# Mutating a minibinder against a Nitrospirota response regulator domain

Our target was a response regulatory domain-containing protein from Nitrospirota, and the sequence we used may be just one domain of it.

Here is the target: MERYNILMVDDEPNVISSLKRIFMDEPYDIYEANSASEGLEMFKNHPIHVVISDERMPEVSGSEFLAMVRDKYPRTIRILLTGYASIEAAMKAINKGEIFRFFTKPWDETEIREAVRAAIVRYNIDSN

And here is the starting minibinder, 77 residues long: SESPEEFIRRQTSKIVRPLARLIIHFIKEQIKENPPGSPAAIRLKELLAKARELLKDKYVDYNEVAEVYKEVKEALA

Computed backbone of the complex, before any changes:
Amino acid sequence: MERYNILMVDDEPNVISSLKRIFMDEPYDIYEANSASEGLEMFKNHPIHVVISDERMPEVSGSEFLAMVRDKYPRTIRILLTGYASIEAAMKAINKGEIFRFFTKPWDETEIREAVRAAIVRYNIDSN
Amino acid sequence: SESPEEFIRRQTSKIVRPLARLIIHFIKEQIKENPPGSPAAIRLKELLAKARELLKDKYVDYNEVAEVYKEVKEALA
Repeated sequence: MERYNILMVDDEPNVISSLKRIFMDEPYDIYEANSASEGLEMFKNHPIHVVISDERMPEVSGSEFLAMVRDKYPRTIRILLTGYASIEAAMKAINKGEIFRFFTKPWDETEIREAVRAAIVRYNIDSN
Repeated sequence: SESPEEFIRRQTSKIVRPLARLIIHFIKEQIKENPPGSPAAIRLKELLAKARELLKDKYVDYNEVAEVYKEVKEALA
């Protein structure tokens, strides 16, 4: 059975716990990080297929982190979660091709589940 | 069955659609901040209708949504 590696980056453990419950029946290995630097370290040790990052984090924002991921690990599919609705930030990320999907908090669990499934389809399309 | 090209187009629309909804919400809030019947309120109502019309498309286009937002900023200047 093929399994996919999902990295979740958020400095709030309760958010990570909520996201993990969404995926409990999916063929995913879930990796966790509480900061951008910890997240980048996970990439060194694991072939991450999909990364989900919160926007608001100390020192390095989620959008800055995902831009680093795009540059270093361009095959990884990037998803942004934000409680902060910024039209300008969203437009910038879309225009630069930095993210596959974004969600505002509170998110719809069915939509996030579908988004990760779609991200994996996209990952596989890009690999062929 | 869906081609890879159609899949990618559909996924692009799924990121642009929430952007359009953020813009619609912003327009609604700005209408509340302006006197009814003012030139700004009239223009903002036109732009609201325009943004809503874009959401009726099967695939929402980024450039059209971005243009609406630009016009909203101009109406508020």

Let me walk you across the site. Much of it was greasy, including the target's Ile87, Met91 and Ile94 in a helix, Phe100 in a loop and Phe102 on a strand. Beside them lay Arg101 and another helical patch of Ala118, Val121, Arg122 and Ile125. The binder approached with its first and third helices.

Bear in mind that every structure and binding effect here was computed, not observed. Each trial was built on the best design so far, the current lead, and the mutations were always in the binder.

## 1. K14F and A66L

Honestly, the K14F, A66L mutant looked like a step backward in predicted binding. In the binder's first helix, Lys14 had sat against the target's Arg101, positive beside positive. Phenylalanine kept the contact without that charge, while Leu66, in the third helix, leaned on the target's Met91, which alanine had only grazed. Both sound reasonable, so the contacts didn't explain the loss. We kept neither.

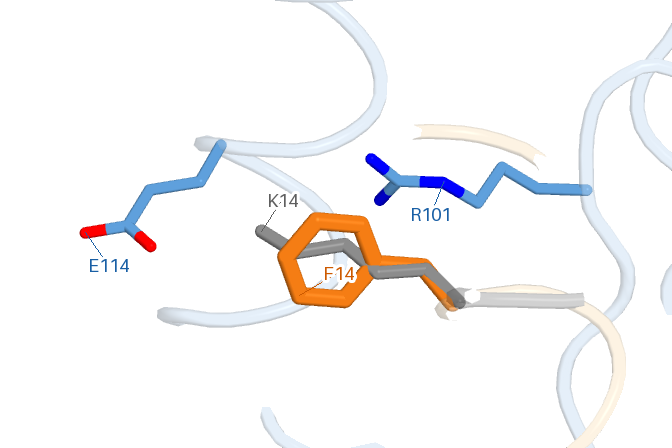
K14F near the target's Arg101 and Glu114, with the old side chain gray, the new one orange and target residues blue. Here and below, any dashes link polar atoms that lie close in one sampled model; the text goes by what most predictions agree on, which may be fewer bonds.

## 2. P4I and F7H

Following P4I and F7H, predicted binding was essentially unaltered. The binder's Pro4 had touched the target's Ile125, and Phe7 had covered Ala118, Val121, Arg122 and Ile125. Neither replacement made steady contact, and the binder's Ile8 also left Arg122. You might have expected a penalty, and the contacts don't tell us why none came. The current lead stayed.

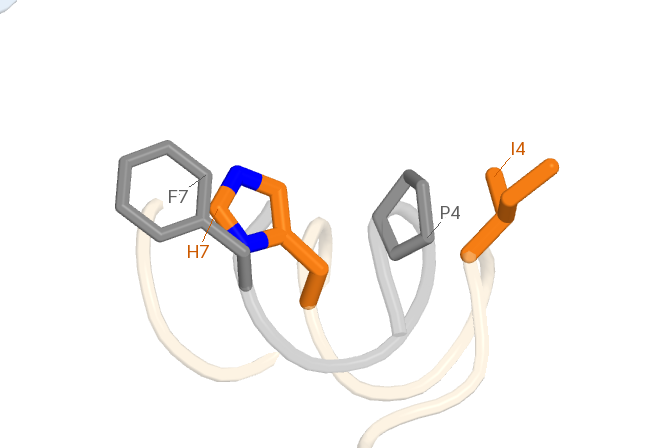
F7H and P4I, with the old binder laid onto the new pose and no target residue close enough to draw.

## 3. T12Y and K14E

With T12Y and K14E, the target was predicted to be held more tightly. The binder's Thr12 had made no steady contact, whereas tyrosine reached the target's Ile94. Glu14 still lay against the target's Arg101, but without the like-charge pairing. Extra packing or relieved repulsion could have helped, and we couldn't separate them. This became the current lead.

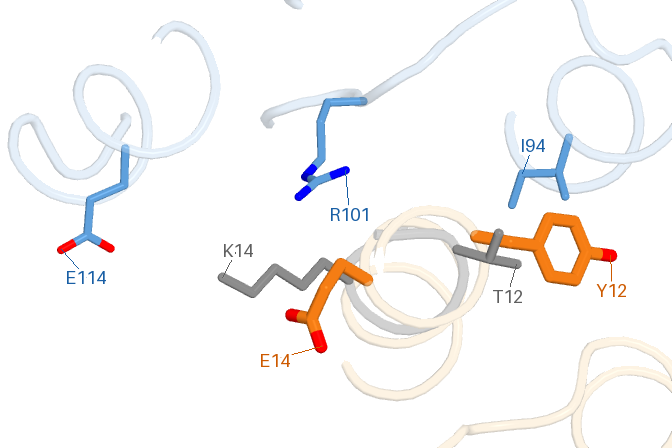
K14E and T12Y with the target's Ile94, Arg101 and Glu114.

## 4. Q11A and L22F

Q11A and L22F left the modelled hold on the target far looser than the current lead's. In the first helix, Gln11 had rested on the target's Phe100 and made side-chain and backbone hydrogen bonds with Arg101, while Leu22 met Phe102. Alanine cannot offer a polar side chain, and phenylalanine needs more room. The mutant had no reliable placement, though, so those remained guesses, and we dropped it.

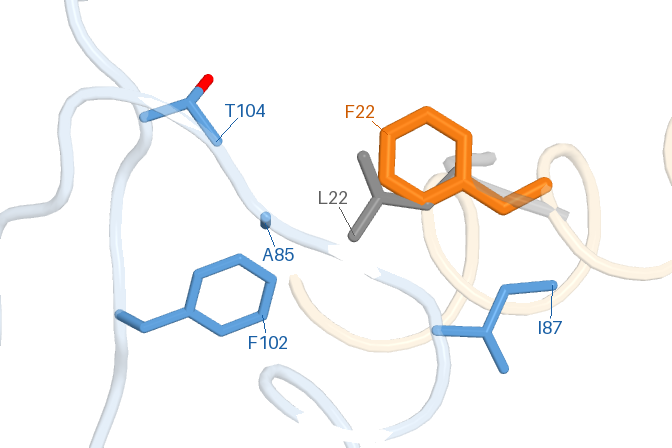
L22F with the target's Ala85, Ile87, Phe102 and Thr104.

## 5. F26L and A66M

The F26L, A66M mutant looked like a big step backward in the predictions. Leu26 touched the target's Ile87, as phenylalanine had, and Met66 reached Met91. But the binder's Tyr62 lost Met91, and Tyr69 lost its packing against Glu88. Perhaps the longer side chain disturbed its third-helix neighbours. We kept neither mutation.

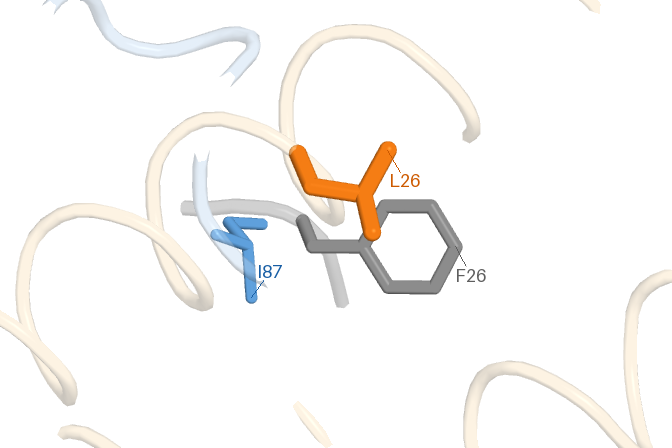
F26L with the target's Ile87.

## 6. Q11R and A66L

Following Q11R and A66L, predicted binding was sharply reduced, and the binder found no convincing position. Arginine replaced a hydrogen-bonding partner of the target's Arg101 with a like charge, a plausible liability. Leucine also added bulk beside the target's Met91, so the blame stayed unassigned. The current lead stood.

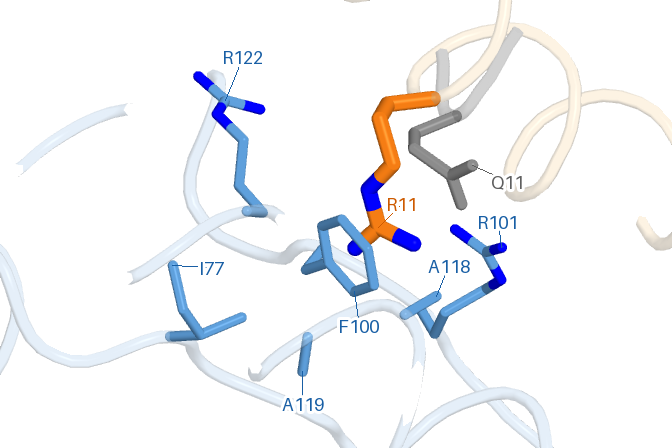
Q11R laid onto the earlier pose, near the target's Phe100, Arg101, Ala118 and Arg122.

## 7. L22Y and Y69I

With L22Y and Y69I, we could expect the target to be held far more weakly. The binder's Tyr69 had spanned the target's Ile87, Glu88 and Met91, hydrogen-bonding to Glu88. Isoleucine has neither that reach nor the hydroxyl, and Tyr22 may have fitted poorly where leucine met the target's Phe102. No trustworthy pose emerged to check this, and both were discarded.

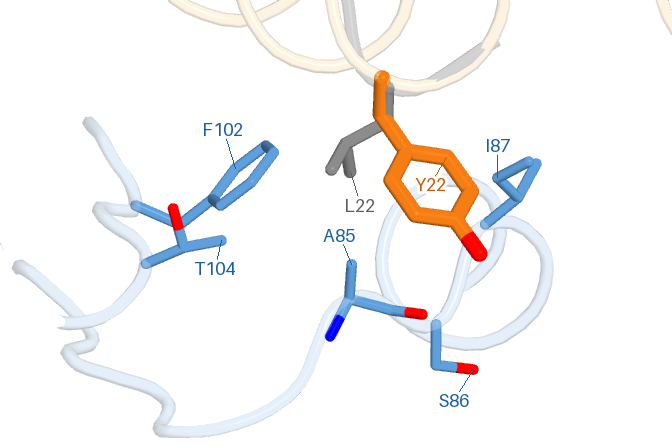
L22Y laid onto the earlier pose, near the target's Ala85, Ile87, Phe102 and Thr104.

## 8. F7N and E14L

F7N and E14L left the predicted hold looser. Asn7 made no steady contact with the patch phenylalanine had covered, and the binder's Pro4 and Ile8 let go too. Leu14 still touched the target's Arg101, without a complementary charge. Since trial 2 tolerated a similar release, I wouldn't blame position 7 alone. We kept the current lead.

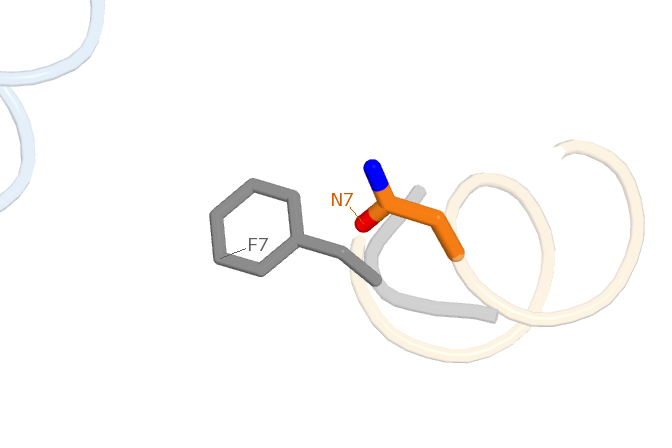
F7N, with the old binder laid onto the new pose and no target residue within drawing range.

## 9. Q11H and Y62H

Honestly, the Q11H, Y62H mutant looked far weaker in the modelling, with no dependable pose. The binder's Tyr62 had lain across the target's Met91, Ile94 and Asn95. Histidine is smaller and more polar, so it may have covered them poorly, and its rigid ring may not have reproduced Gln11's bonds to the target's Arg101. Neither was retained.

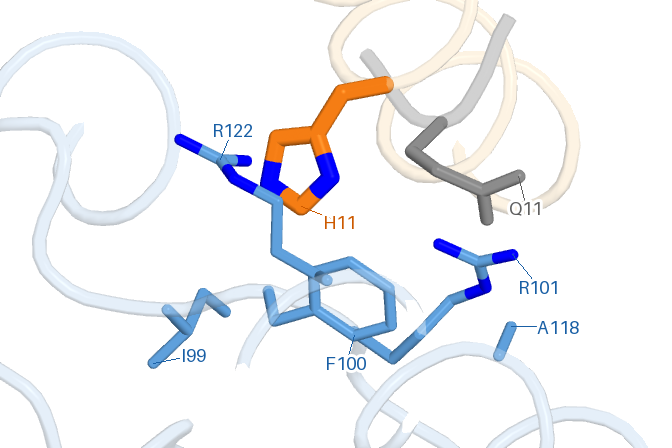
Q11H laid onto the earlier pose, near the target's Ile99, Phe100, Arg101 and Arg122.

## 10. Q11E and F26H

Following Q11E and F26H, computed binding was reduced. Glu11 stayed on the target's Phe100 and traded glutamine's hydrogen bonds for a salt bridge with Arg101. His26 still met the target's Ile87, though with a more polar ring, and the binder's Tyr12 lost Ile94. So a new salt bridge did not guarantee a gain, and we passed on this pair.

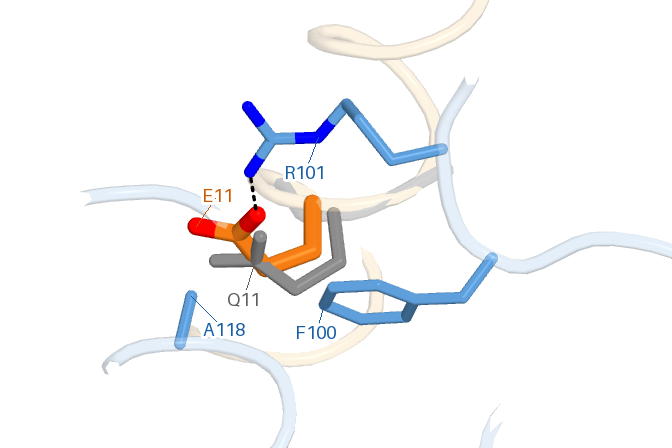
Q11E with the target's Phe100, Arg101 and Ala118.

## 11. Q11N and Y62F

With Q11N and Y62F, the target was predicted to be held much more weakly. Phe62 kept tyrosine's contacts. Asn11 still touched the target's Phe100 and bonded to Arg101, but the backbone hydrogen bond vanished, and the binder's Ile8 and Ile15 lost Arg122 and Phe102, respectively. The shorter amide may have shifted the helix, although the missing hydroxyl could also have mattered. The current lead stayed.

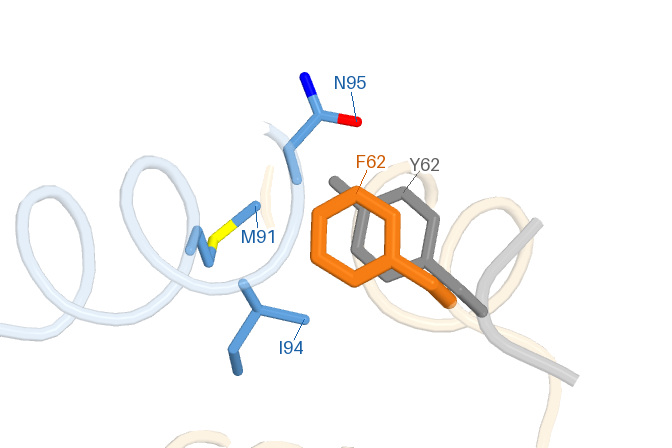
Y62F with the target's Met91, Ile94 and Asn95.

## 12. L22S and Y62N

L22S and Y62N left the expected hold far looser, and the binder's placement uncertain. Both put small polar groups where larger side chains had covered greasy target surface, Leu22 at Phe102 and Tyr62 at Met91 and Ile94. Lost hydrophobic burial was a reasonable inference. We dropped both.

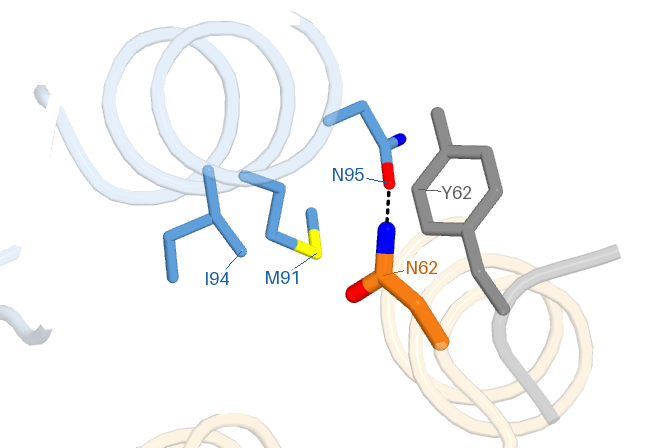
Y62N with the target's Met91, Ile94 and Asn95.

## 13. Q11M and A66G

The Q11M, A66G mutant looked like a large step backward in predicted binding, again without a credible pose. Methionine resembles glutamine in size but lacks its amide for bonding to the target's Arg101. Glycine removed a methyl near the target's Met91 and tends to loosen helices. Either could have hurt, and neither went forward.

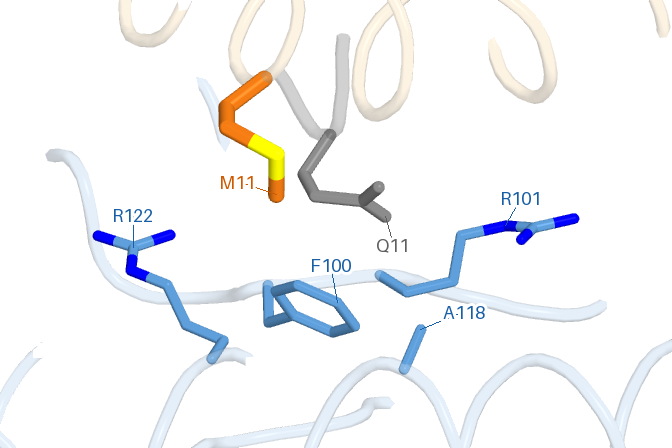
Q11M with the target's Phe100, Arg101, Ala118 and Arg122.

## 14. S13D and P18S

Following S13D and P18S, predicted binding was enhanced. Position 13 made no steady contact before or after, and Ser18 touched the target's Phe102 as proline had. The binder's Leu22 gained Ile87, while Tyr12 lost Ile94 and Tyr62 lost Met91. That hardly explains a gain, though removing a proline may have eased the first helix. This became the current lead.

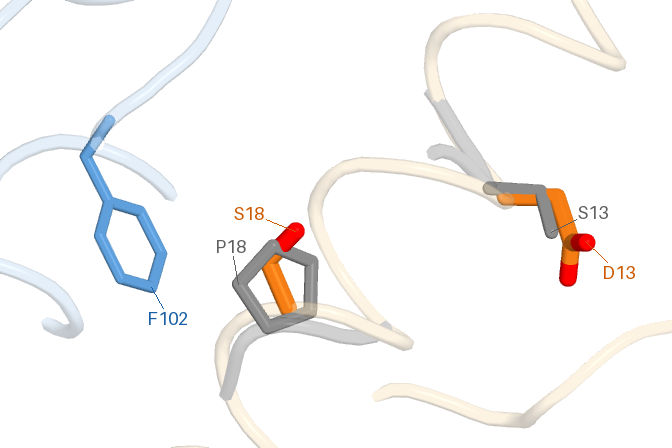
P18S and S13D with the target's Phe102.

## 15. F7M and E14N

With F7M and E14N, the modelled target was held far more weakly. Met7 kept the target's Ala118 and Val121 but missed Arg122 and Ile125. Asn14 only brushed Arg101, and the binder's Gln11 lost its backbone hydrogen bond there. Weaker engagement of Arg101 may have contributed. We kept neither.

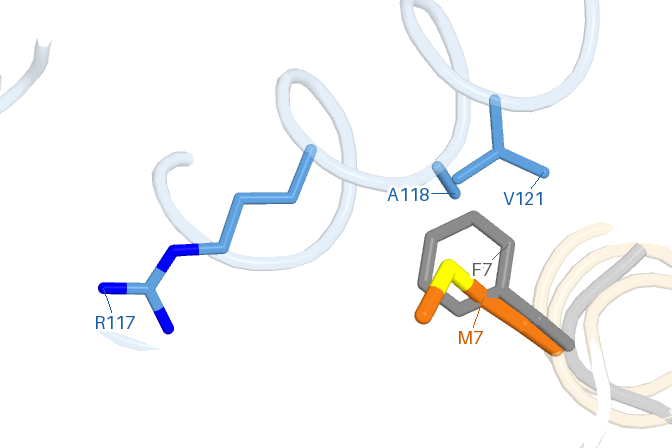
F7M, with the old binder laid onto the new pose, near the target's Arg117, Ala118 and Val121.

## 16. I8F and E14K

I8F and E14K left the predicted hold about as it was. Phe8 kept isoleucine's contact with the target's Arg122 and added Ile125. Lys14 brought back the like charge beside Arg101, and the binder's Gln11 lost its backbone bond. Perhaps the effects cancelled, or perhaps both were small. The current lead remained.

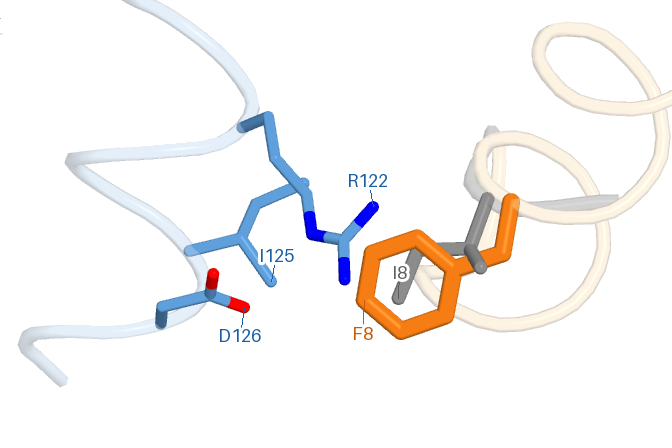
I8F with the target's Arg122, Ile125 and Asp126.

## 17. Q11D and E14T

Honestly, the Q11D, E14T mutant looked like a step backward in computed binding. Asp11 kept the target's Phe100 and the backbone bond to Arg101, swapping the other hydrogen bond for a salt bridge. Thr14 still touched Arg101, though without glutamate's charge. These respectable contacts didn't explain the decline, and we dropped the pair.

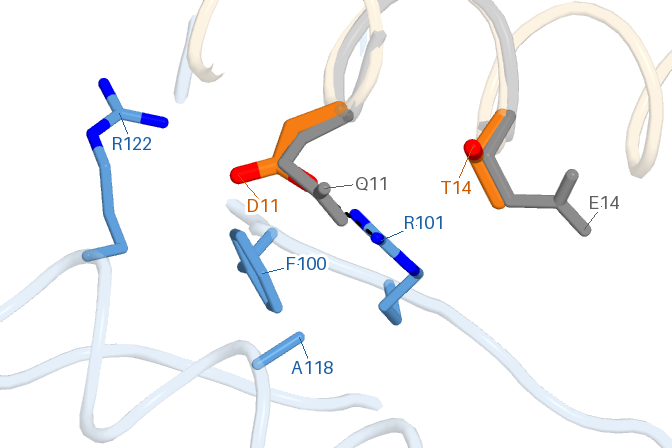
Q11D and E14T with the target's Phe100, Arg101, Ala118 and Arg122.

## 18. S18F and Y62W

Following S18F and Y62W, predicted binding was greatly reduced. Phe18 reached the target's Phe103 as well as Phe102. Trp62 regained Met91 but lacked the hydrogen bond Tyr62 now made to Asn95. The binder's Leu19 also lost Ile94, and Gln11 its backbone bond, so the bigger rings may have unsettled the fit. Neither was kept.

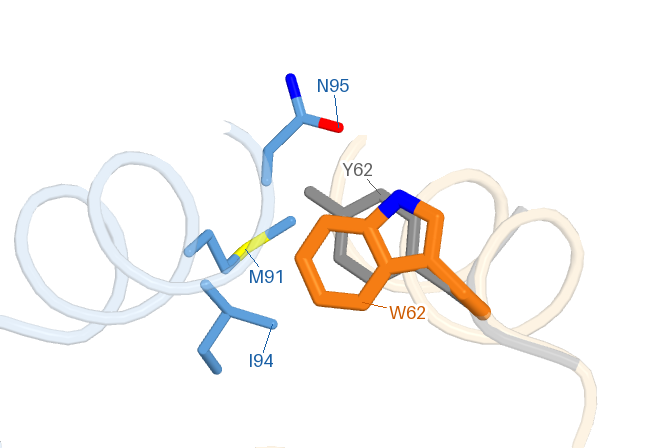
Y62W with the target's Met91, Ile94 and Asn95.

## 19. F7L and K73A

With F7L and K73A, the target was expected to be held far more weakly. Leu7 retained only Ile125 from phenylalanine's patch, and Ala73 lost lysine's faint contact with the target's Glu88. The binder's Gln11 gave up its bonds to Arg101 for one to Arg122. That rearrangement may have been costly, even though Glu14 gained a salt bridge with Arg101. The current lead stood.

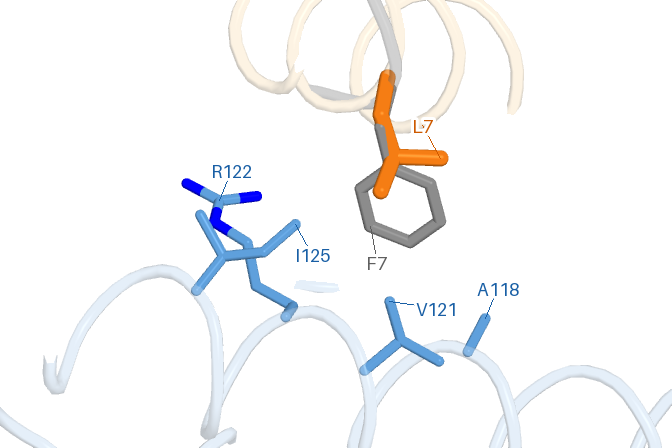
F7L with the target's Ala118, Val121, Arg122 and Ile125.

## Where we ended up

The best design came from trial 14 and carried T12Y, S13D, K14E and P18S. Its predicted binding was far better than the start's, with a confidently modelled interface.

Here is its sequence: SESPEEFIRRQYDEIVRSLARLIIHFIKEQIKENPPGSPAAIRLKELLAKARELLKDKYVDYNEVAEVYKEVKEALA

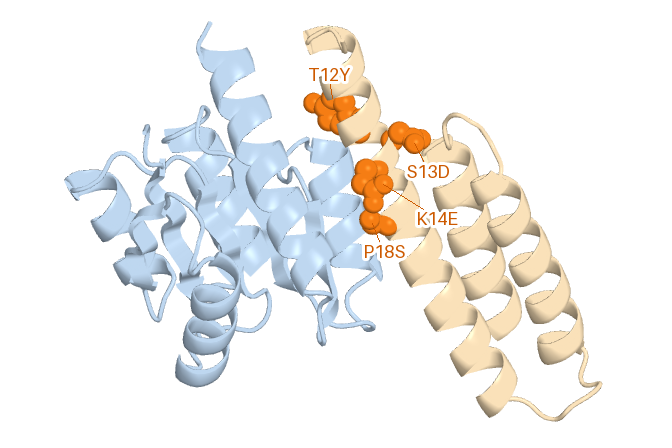
The final complex, with the target pale blue, the binder pale orange and side chains that differ from the start as orange spheres.

So what does this target want? Mutations always came in pairs, so take this as what the predictions favored, with no single residue's role isolated.

They favored glutamine at binder position 11, resting on the target's Phe100 and hydrogen-bonding to Arg101. Every mutant replacing it fell behind, the acidic ones least. Next door, glutamate at 14 suited Arg101, although lysine was tolerated alongside Phe8. Serine at 18, introduced with Asp13, was preferred to the original proline and serine pairing.

The binder's Ile15, Leu19, Leu22, Ile23 and Phe26 supplied the greasy face over the target's Ile87, Met91, Ile94 and Phe102. Among those tested, the predictions favored leucine at 22 over rings or serine, and phenylalanine at 26. Phe7 covered the target's Ala118 to Ile125 patch and seemed worth keeping, though histidine with Ile4 did about as well.

On the third helix, they favored tyrosines at 62 and 69, combining broad packing with hydrogen bonds to the target's Asn95 and Glu88, and a small alanine at 66. By these predictions, avoid replacing those residues, and be wary of adding bulk or a salt bridge at the expense of the hydrogen bonds already there.